Binder replacements against the ribosomal processing cysteine protease Prp

The target is the ribosomal processing cysteine protease Prp from Eubacteriales.

Target sequence: MIIVEIYRNKMNDIEKFVIRGHSGYARAGSDIVCAAVSSVSQAAVLGLTEVLGLKIGLKIEEDSGFKGSGPYLECILPSDLDSNFREKANILLQTMFLTIKSIEEQYSEYVQILEQEV

Starting minibinder sequence: SDEFDEWLELVDESDNLDPDRKEALKDFFKALKKFIKKLPKYLKAAKKNGGKPDPELYEEVIEAQREYDRYNEKVWREFLKKAEKEEAADNQ

This is the structural model for those sequences.
Amino acid sequence: MIIVEIYRNKMNDIEKFVIRGHSGYARAGSDIVCAAVSSVSQAAVLGLTEVLGLKIGLKIEEDSGFKGSGPYLECILPSDLDSNFREKANILLQTMFLTIKSIEEQYSEYVQILEQEV
Amino acid sequence: SDEFDEWLELVDESDNLDPDRKEALKDFFKALKKFIKKLPKYLKAAKKNGGKPDPELYEEVIEAQREYDRYNEKVWREFLKKAEKEEAADNQ
């Protein structure tokens, strides 16, 4: 199962996300779902870093057997975003979230979103 | 409006990117949009058929995924190498 942890502040903005869990490629349906979640989350990271120029907290582990649990991606937004960059970051992060949420609704056996407060 | 089109606008507006990197990221985001947009029909059909993929819809999604993967190898892998080098330097 892929676990997607979403951390929101009091304004309901996403400040951190974690994507972790087994790659699940053993079944054709699981491969497409894993690919979609990893694709949109990686693209959001590129949007935050390369497009917006933000310095994020980033931890990436590939499925190397180091933890034995599969790939891991953690993204933490800077705490000092002005409103312009916050708005642009929200465009990226809300799109990522809604995409993963849509996948979870159809493939709840393979993807689960956990919502957390900061 | 389409949320991924807003991502393309963010790339166009960015002062952080040279023209070649803008083009690469736009191609990457367009390929991502194509891949993700084909999922709803596939997922709906799979749910209706007890989780079994419709072969034609599956092939459409896989073709879009392959196109995305070509861009991902250029863009994401380069990003990862930069991030790993920065992490190693910070640990000195």
């Amino acid at each position: 199962m892929i676990i997607v942890e979403i951390y929101r502040n009091k304004m309901n903005d996403i400040e951190k996300f974690v994507i972790r869990g087994h790659s699940g490629y053993a079944r054709a349906g699981s491969d497409i779902v894993c690919a979609a979640v990893s694709s949109v989350s990686q693209a959001a990271v590129l949007g935050l870093t390369e497009v917006l120029g933000l310095k994020i907290g980033l931890k990436i582990e590939e499925d190397s057997g180091f933890k034995g649990s599969g790939p891991y991606l953690e993204c933490i937004l800077p705490s000092d975003l002005d409103s312009n960059f916050r708005e642009k970051a929200n465009i990226l992060l809300q799109t990522m979230f809604l995409t993963i949420k849509s996948i979870e609704e159809q493939y709840s056996e393979y993807v689960q979103i956990l919502e957390q407060e900061v | 409006s389409d949320e991924f089109d807003e991502w393309l606008e963010l790339v166009d507006e960015s002062d952080n990117l040279d023209p070649d990197r803008k083009e690469a990221l736009k191609d990457f985001f367009k390929a991502l949009k194509k891949f993700i947009k084909k999922l709803p029909k596939y997922l709906k059909a799979a749910k209706k058929n007890g989780g079994k993929p419709d072969p034609e819809l599956y092939e459409e999604v896989i073709e879009a995924q392959r196109e995305y993967d070509r861009y991902n190898e250029k863009v994401w892998r380069e990003f990862l190498k930069k991030a790993e080098k920065e992490e190693a330097a910070d640990n000195q």

All structures and binding outcomes described here are computed predictions, not measurements.

1. As a result of L39→E in the binder's second helix, predicted affinity is lost. Leucine rests against target I103, whereas glutamate leaves it for target I32. Both partners are hydrophobic, so the likely cost is a charge placed where nothing compensates for its loss of water. The starting design remains the incumbent, the best design so far.

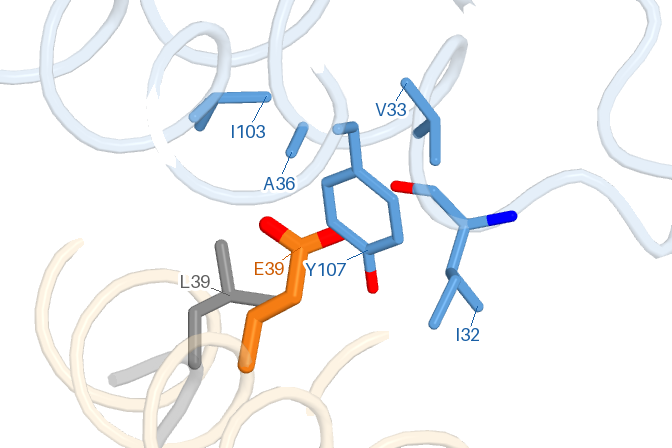
Binder L39→E, with the old side chain in gray, the new one in orange, and target I32, V33, A36, I103 and Y107 in blue. Dashes in these pictures mark polar contacts in a single prediction; the text goes by what most predictions agree on, which may be fewer bonds.

2. F79→W, in the binder's third helix, is predicted to be a neutral change. Tryptophan keeps phenylalanine's contacts with target V45, L46, T49 and L58, reaches target E50 and forms a hydrogen bond to target T49. The smaller ring apparently already supplies what this patch rewards, and the incumbent stands.

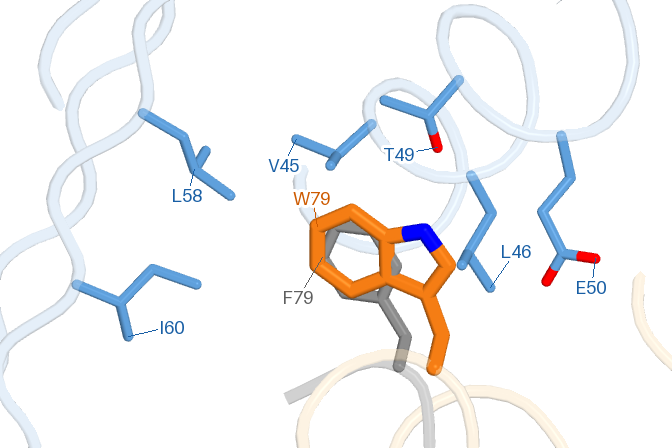
Binder F79→W beside target V45, L46, T49, E50 and L58.

3. In terms of predicted binding, W7→M in the first helix makes the binder superior to the incumbent. Methionine still meets target L92 and T95, but gives up tryptophan's contacts with target A43 and A44 and its hydrogen bond to target T95. Some contacts nearby also lapse, while binder I36 gains target V40 and binder L39 gains target I32. A slimmer, flexible side chain may let the second helix settle better. This design becomes the incumbent.

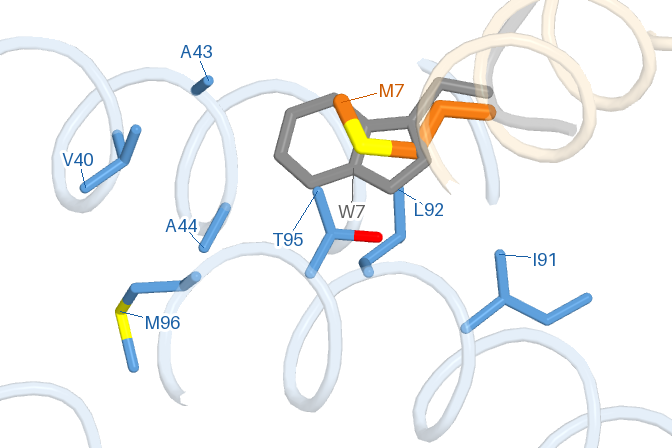
Binder W7→M among target A43, A44, L92 and T95.

4. K44→R, in the binder's second helix, likely leaves modelled complex formation unaffected. Lysine and arginine both merely graze target Q106, so one long, positively charged side chain stands in for another at the edge of the interface. The lysine stays.

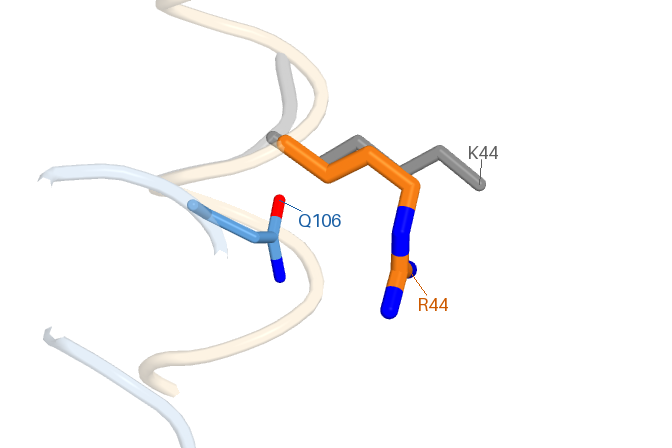
Binder K44→R near target Q106.

5. With P40→L in the binder's second helix, predicted affinity is neither gained nor lost. Proline hardly reaches target Q106, while leucine lies against target S102 and I103. Other nonpolar contacts come and go, and binder L43 and K47 lose their hydrogen bonds to target Y107 and Q106, respectively. Gains and losses may cancel, and the replacement is not kept.

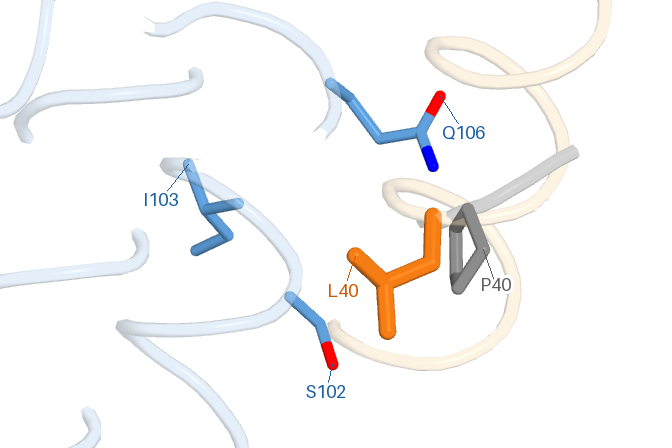
Binder P40→L beside target S102, I103 and Q106.

6. L10→M, in the first helix, is expected to give about as good a binder as the incumbent. Either side chain sits against target K88, I91 and L92, which suggests that this patch accepts nonpolar residues of similar size, branched or not. The incumbent keeps its leucine.

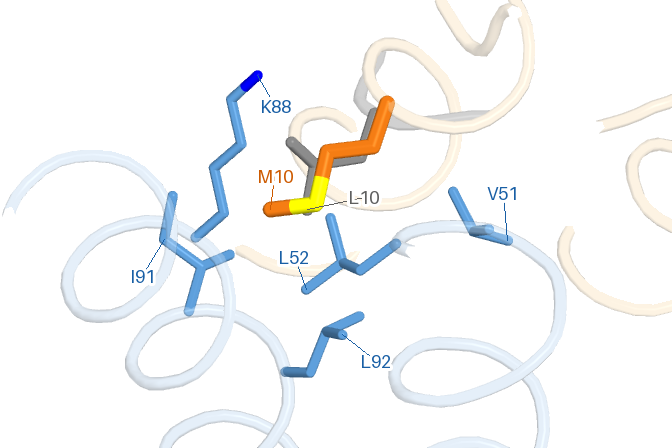
Binder L10→M with target K88, I91 and L92.

7. For binding the target, L32→I in the second helix is predicted to leave the binder on par with the incumbent. Both isomers touch target S39. Small shifts elsewhere seem to balance: binder F29 picks up target L46, for example, as binder V75 lets go of it. The replacement is set aside.

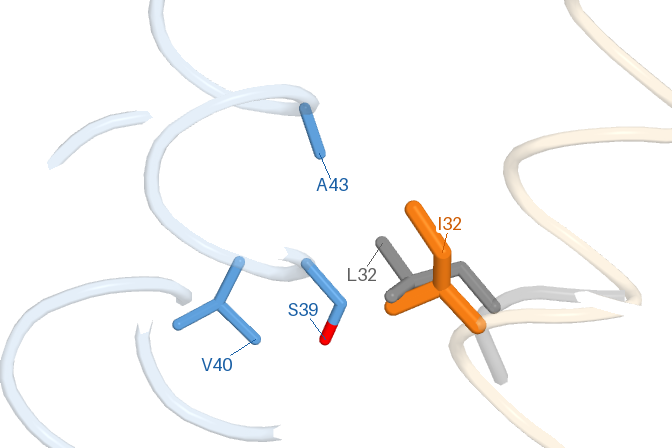
Binder L32→I next to target S39, V40 and A43.

8. F79→L, in the binder's third helix, is predicted to strongly disfavor complex formation. Leucine holds on to target L46, T49 and L58 but no longer reaches target V45 or E50, and a new contact between binder L80 and target I60 does not make up for it. Since tryptophan is tolerated here, the patch seems to need the breadth of an aromatic ring. Phenylalanine is retained.

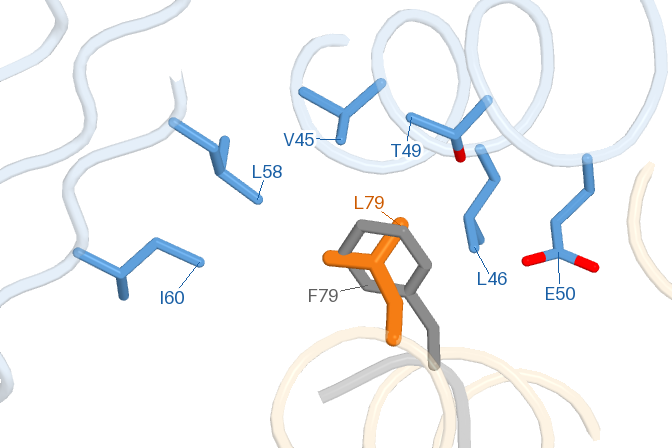
Binder F79→L beside target V45, L46, T49, E50 and L58.

9. E3→I, in the binder's first helix, brings no real gain or loss of computed affinity. Isoleucine keeps glutamate's contact with target T95 and adds target Q94, while binder E6 regains target I91. These additions near the end of the chain may be too peripheral to matter. The incumbent is unchanged.

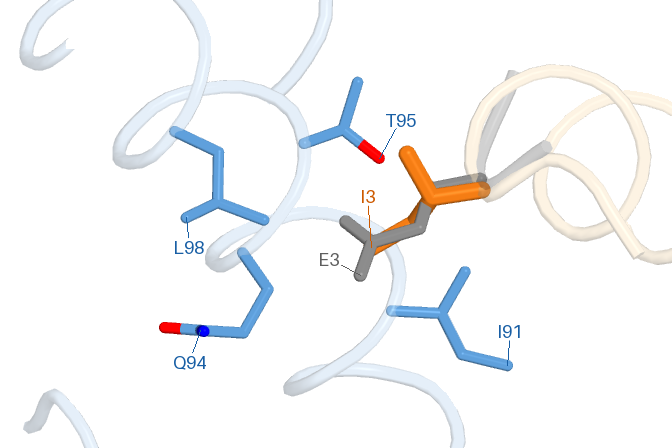
Binder E3→I near target I91, Q94, T95 and L98.

10. R66→E, in the binder's third helix, is probably a neutral change for predicted binding. Neither residue makes a lasting contact with the target, which would explain why even a reversal of charge has so little effect. The arginine stays.

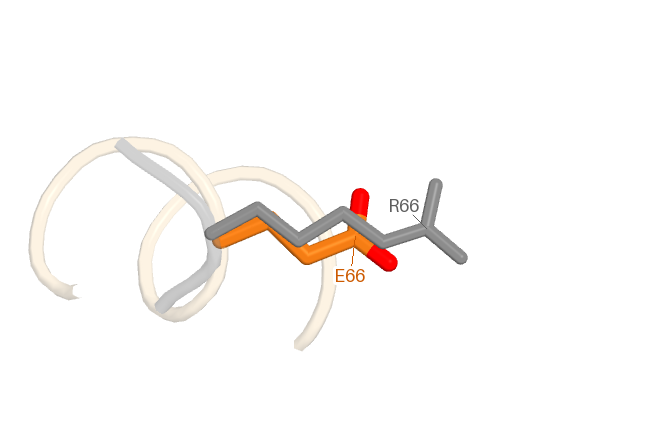
Binder R66→E, with no target residue close enough to be drawn.

11. In modelled binding, W76→I in the third helix makes the binder inferior to the incumbent. Tryptophan spans target Q42, V45, L46 and I60, whereas isoleucine only brushes target Q42. Losses elsewhere include the salt bridge from binder R21 to target E50. A short, branched side chain presumably cannot cover the surface that the large indole ring does, and the replacement is dropped.

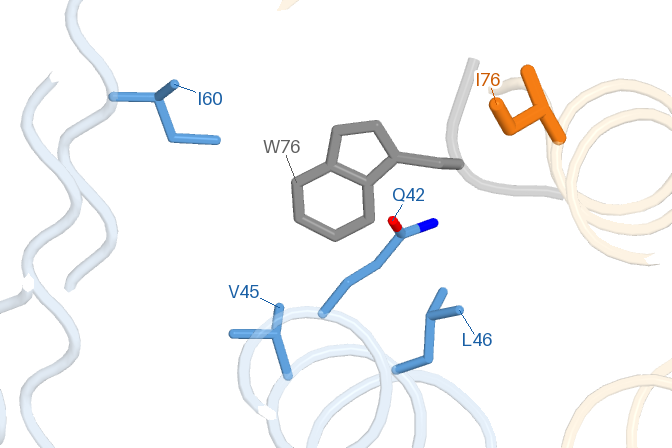
Binder W76→I facing target Q42, V45, L46 and I60.

12. F79→Y, in the binder's third helix, is expected to leave complex formation unaffected. Tyrosine touches the same target residues as phenylalanine: V45, L46, T49, E50 and L58. All three aromatic residues fare alike here while leucine falls far behind, strengthening the inference that the ring is what counts. The incumbent stands.

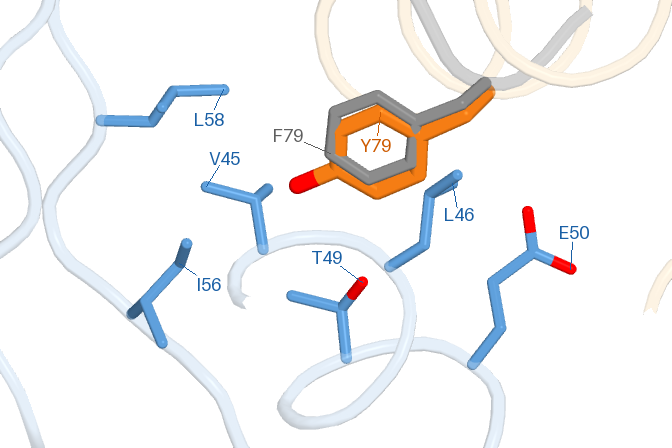
Binder F79→Y beside target V45, L46, T49, E50 and L58.

13. As a result of L39→D in the binder's second helix, a great deal of predicted affinity is lost. In the incumbent, leucine bridges target I32 and I103. Aspartate abandons both to touch and hydrogen-bond with target Y107, and binder L43 and K47 lose their own hydrogen bonds to the target. Together with the glutamate result, this suggests that an acid is ill suited to this hydrophobic spot even when it finds a polar partner. Leucine is kept.

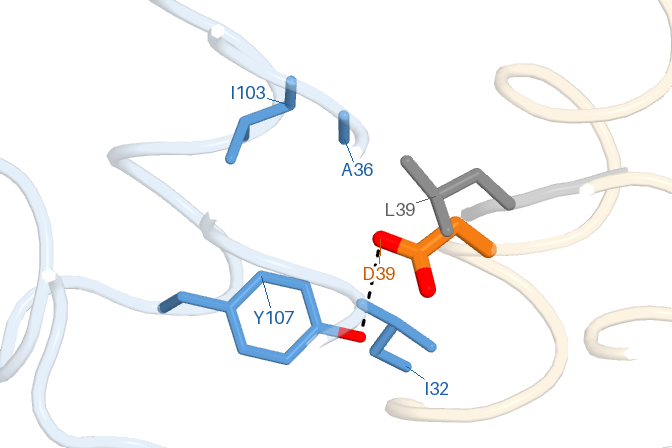
Binder L39→D among target I32, A36, I103 and Y107.

14. L17→H, in the loop after the binder's first helix, is computed to be roughly neutral. Histidine preserves leucine's contact with target E50 and adds a hydrogen bond to that residue's backbone. Such a bond may gain little because it replaces bonds to water. The replacement is not carried forward.

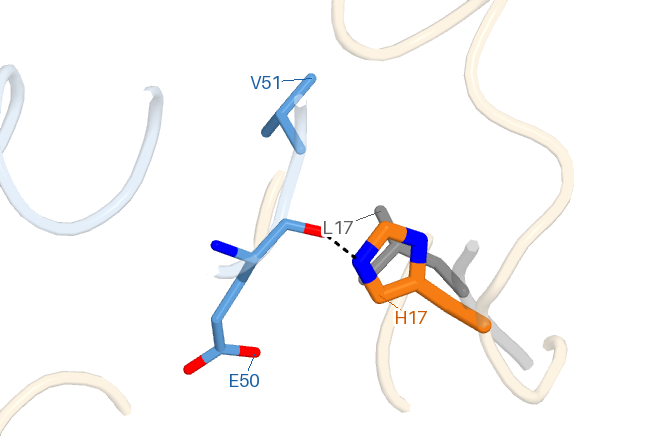
Binder L17→H next to target E50 and V51.

15. In terms of predicted binding, L43→M in the second helix puts the binder level with the incumbent. Leucine leans on target Y107 and also bonds to it through its own backbone. Methionine lacks that hydrogen bond but spreads across target I103, Q106 and Y107, perhaps an even trade. The leucine remains.

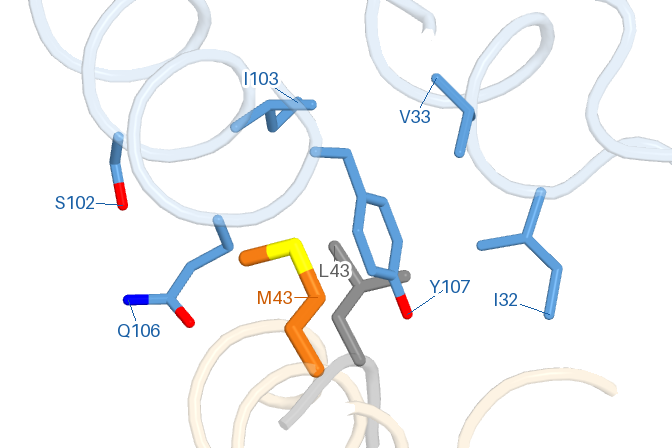
Binder L43→M with target I103, Q106 and Y107.

16. L43→N, at the same binder position, likely disfavors modelled complex formation. Asparagine still touches target Y107 and forms a hydrogen bond with it in place of the backbone one, while binder K47 loses its bond to target Q106. Because methionine is tolerated without the backbone bond, the loss of nonpolar bulk is the more plausible cause. The incumbent stays.

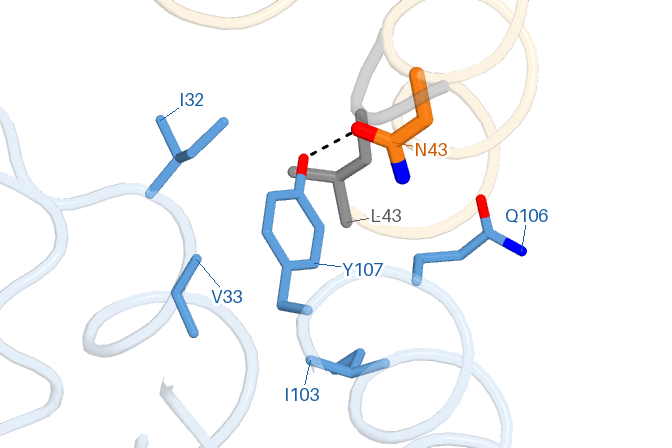
Binder L43→N with target I103, Q106 and Y107.

17. With Y68→N in the binder's third helix, predicted affinity is gained. The incumbent's tyrosine simply lies against target S39, whereas asparagine forms a hydrogen bond with it. Binder S14 and L17 also close onto target V51, and binder L32 onto target V40. A compact amide may suit the small, polar serine better than a bulky ring and allow a snugger fit. This design, which also carries W7→M, becomes the incumbent.

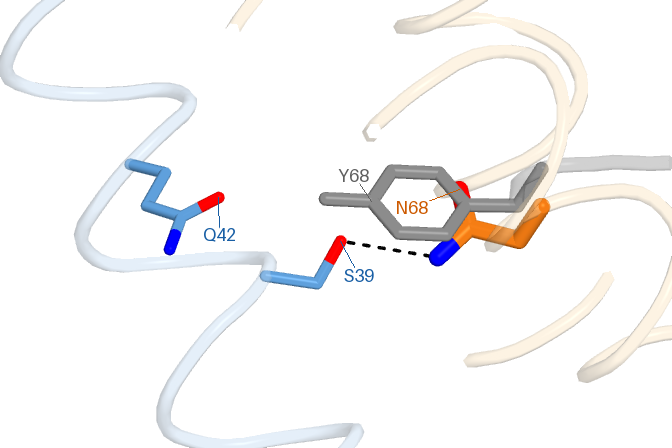
Binder Y68→N near target S39 and Q42.

18. N72→D, one turn further along the binder's third helix, is predicted to make little difference. Asparagine forms hydrogen bonds with target S39 and Q42, and aspartate keeps only the first. A new bond from the backbone of binder K44 to target Q106 may offset the loss. Asparagine is retained.

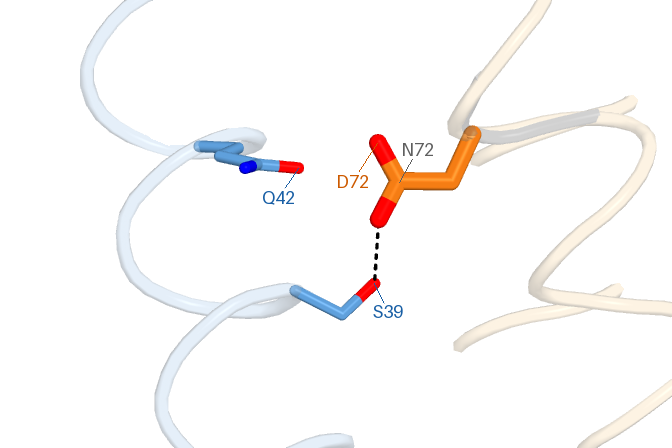
Binder N72→D near target S39 and Q42.

19. In computed binding, Y42→K in the second helix makes the binder far inferior to the incumbent. Tyrosine covers target I32 and forms a hydrogen bond with target Y25, while lysine finds no stable partner. Farther away, binder V11 and S14 lose their packing against target V51, and binder I36 parts from target V40. The tyrosine may therefore help seat the whole binder. The replacement is discarded.

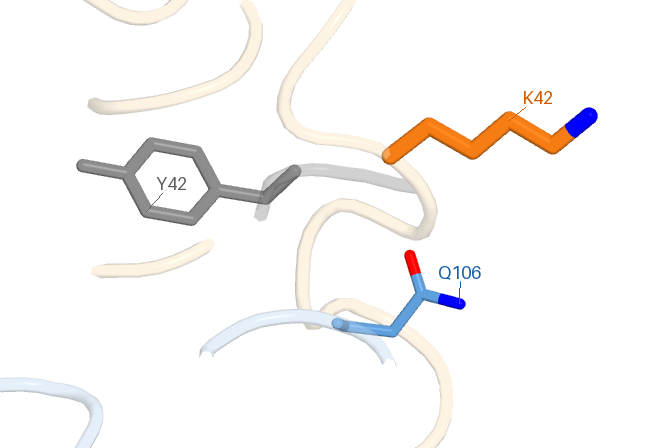
Binder Y42→K, with the old binder laid onto the new pose and target Q106 drawn.

The best design overall carries W7→M and Y68→N. It is predicted to bind far better than the starting design, and its interface is modelled with confidence.

Final sequence: SDEFDEMLELVDESDNLDPDRKEALKDFFKALKKFIKKLPKYLKAAKKNGGKPDPELYEEVIEAQRENDRYNEKVWREFLKKAEKEEAADNQ

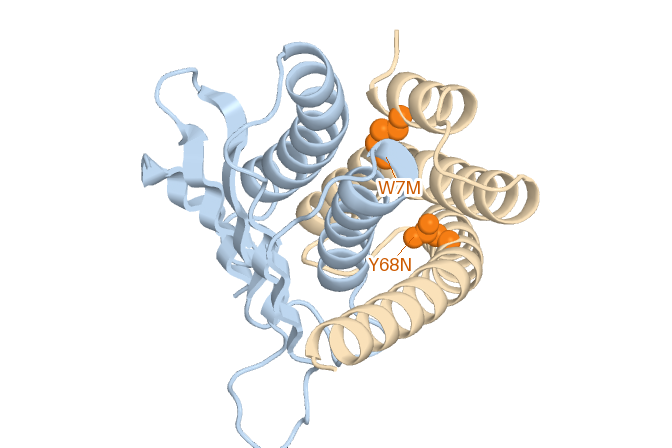
The whole final complex, with the target in pale blue, the binder in pale orange, and the replaced binder side chains M7 and N68 as orange spheres.

The predictions favor a largely hydrophobic binder face with a few well-placed polar groups. On the third helix, they favor broad aromatic side chains over target V45, L46, L58 and I60: tryptophan at binder position 76, and phenylalanine, tyrosine or tryptophan at 79. On the second helix, they favor binder L39 between target I32 and I103, binder Y42 against target I32 and Y25, and leucine or methionine at binder position 43 beside target Y107.

Elsewhere, the predictions prefer less bulk: flexible methionine at binder position 7 against target L92 and T95, and hydrogen-bonding asparagine at binder position 68 opposite target S39. Binder positions 3, 10, 17, 32, 40, 44, 66 and 72 each tolerate the one replacement tried, with no predicted benefit even where contacts are added. The binder changes to avoid, by these predictions, are an acid at 39, lysine at 42, a short polar residue such as asparagine at 43, and a smaller aliphatic side chain in place of the ring at 76 or 79.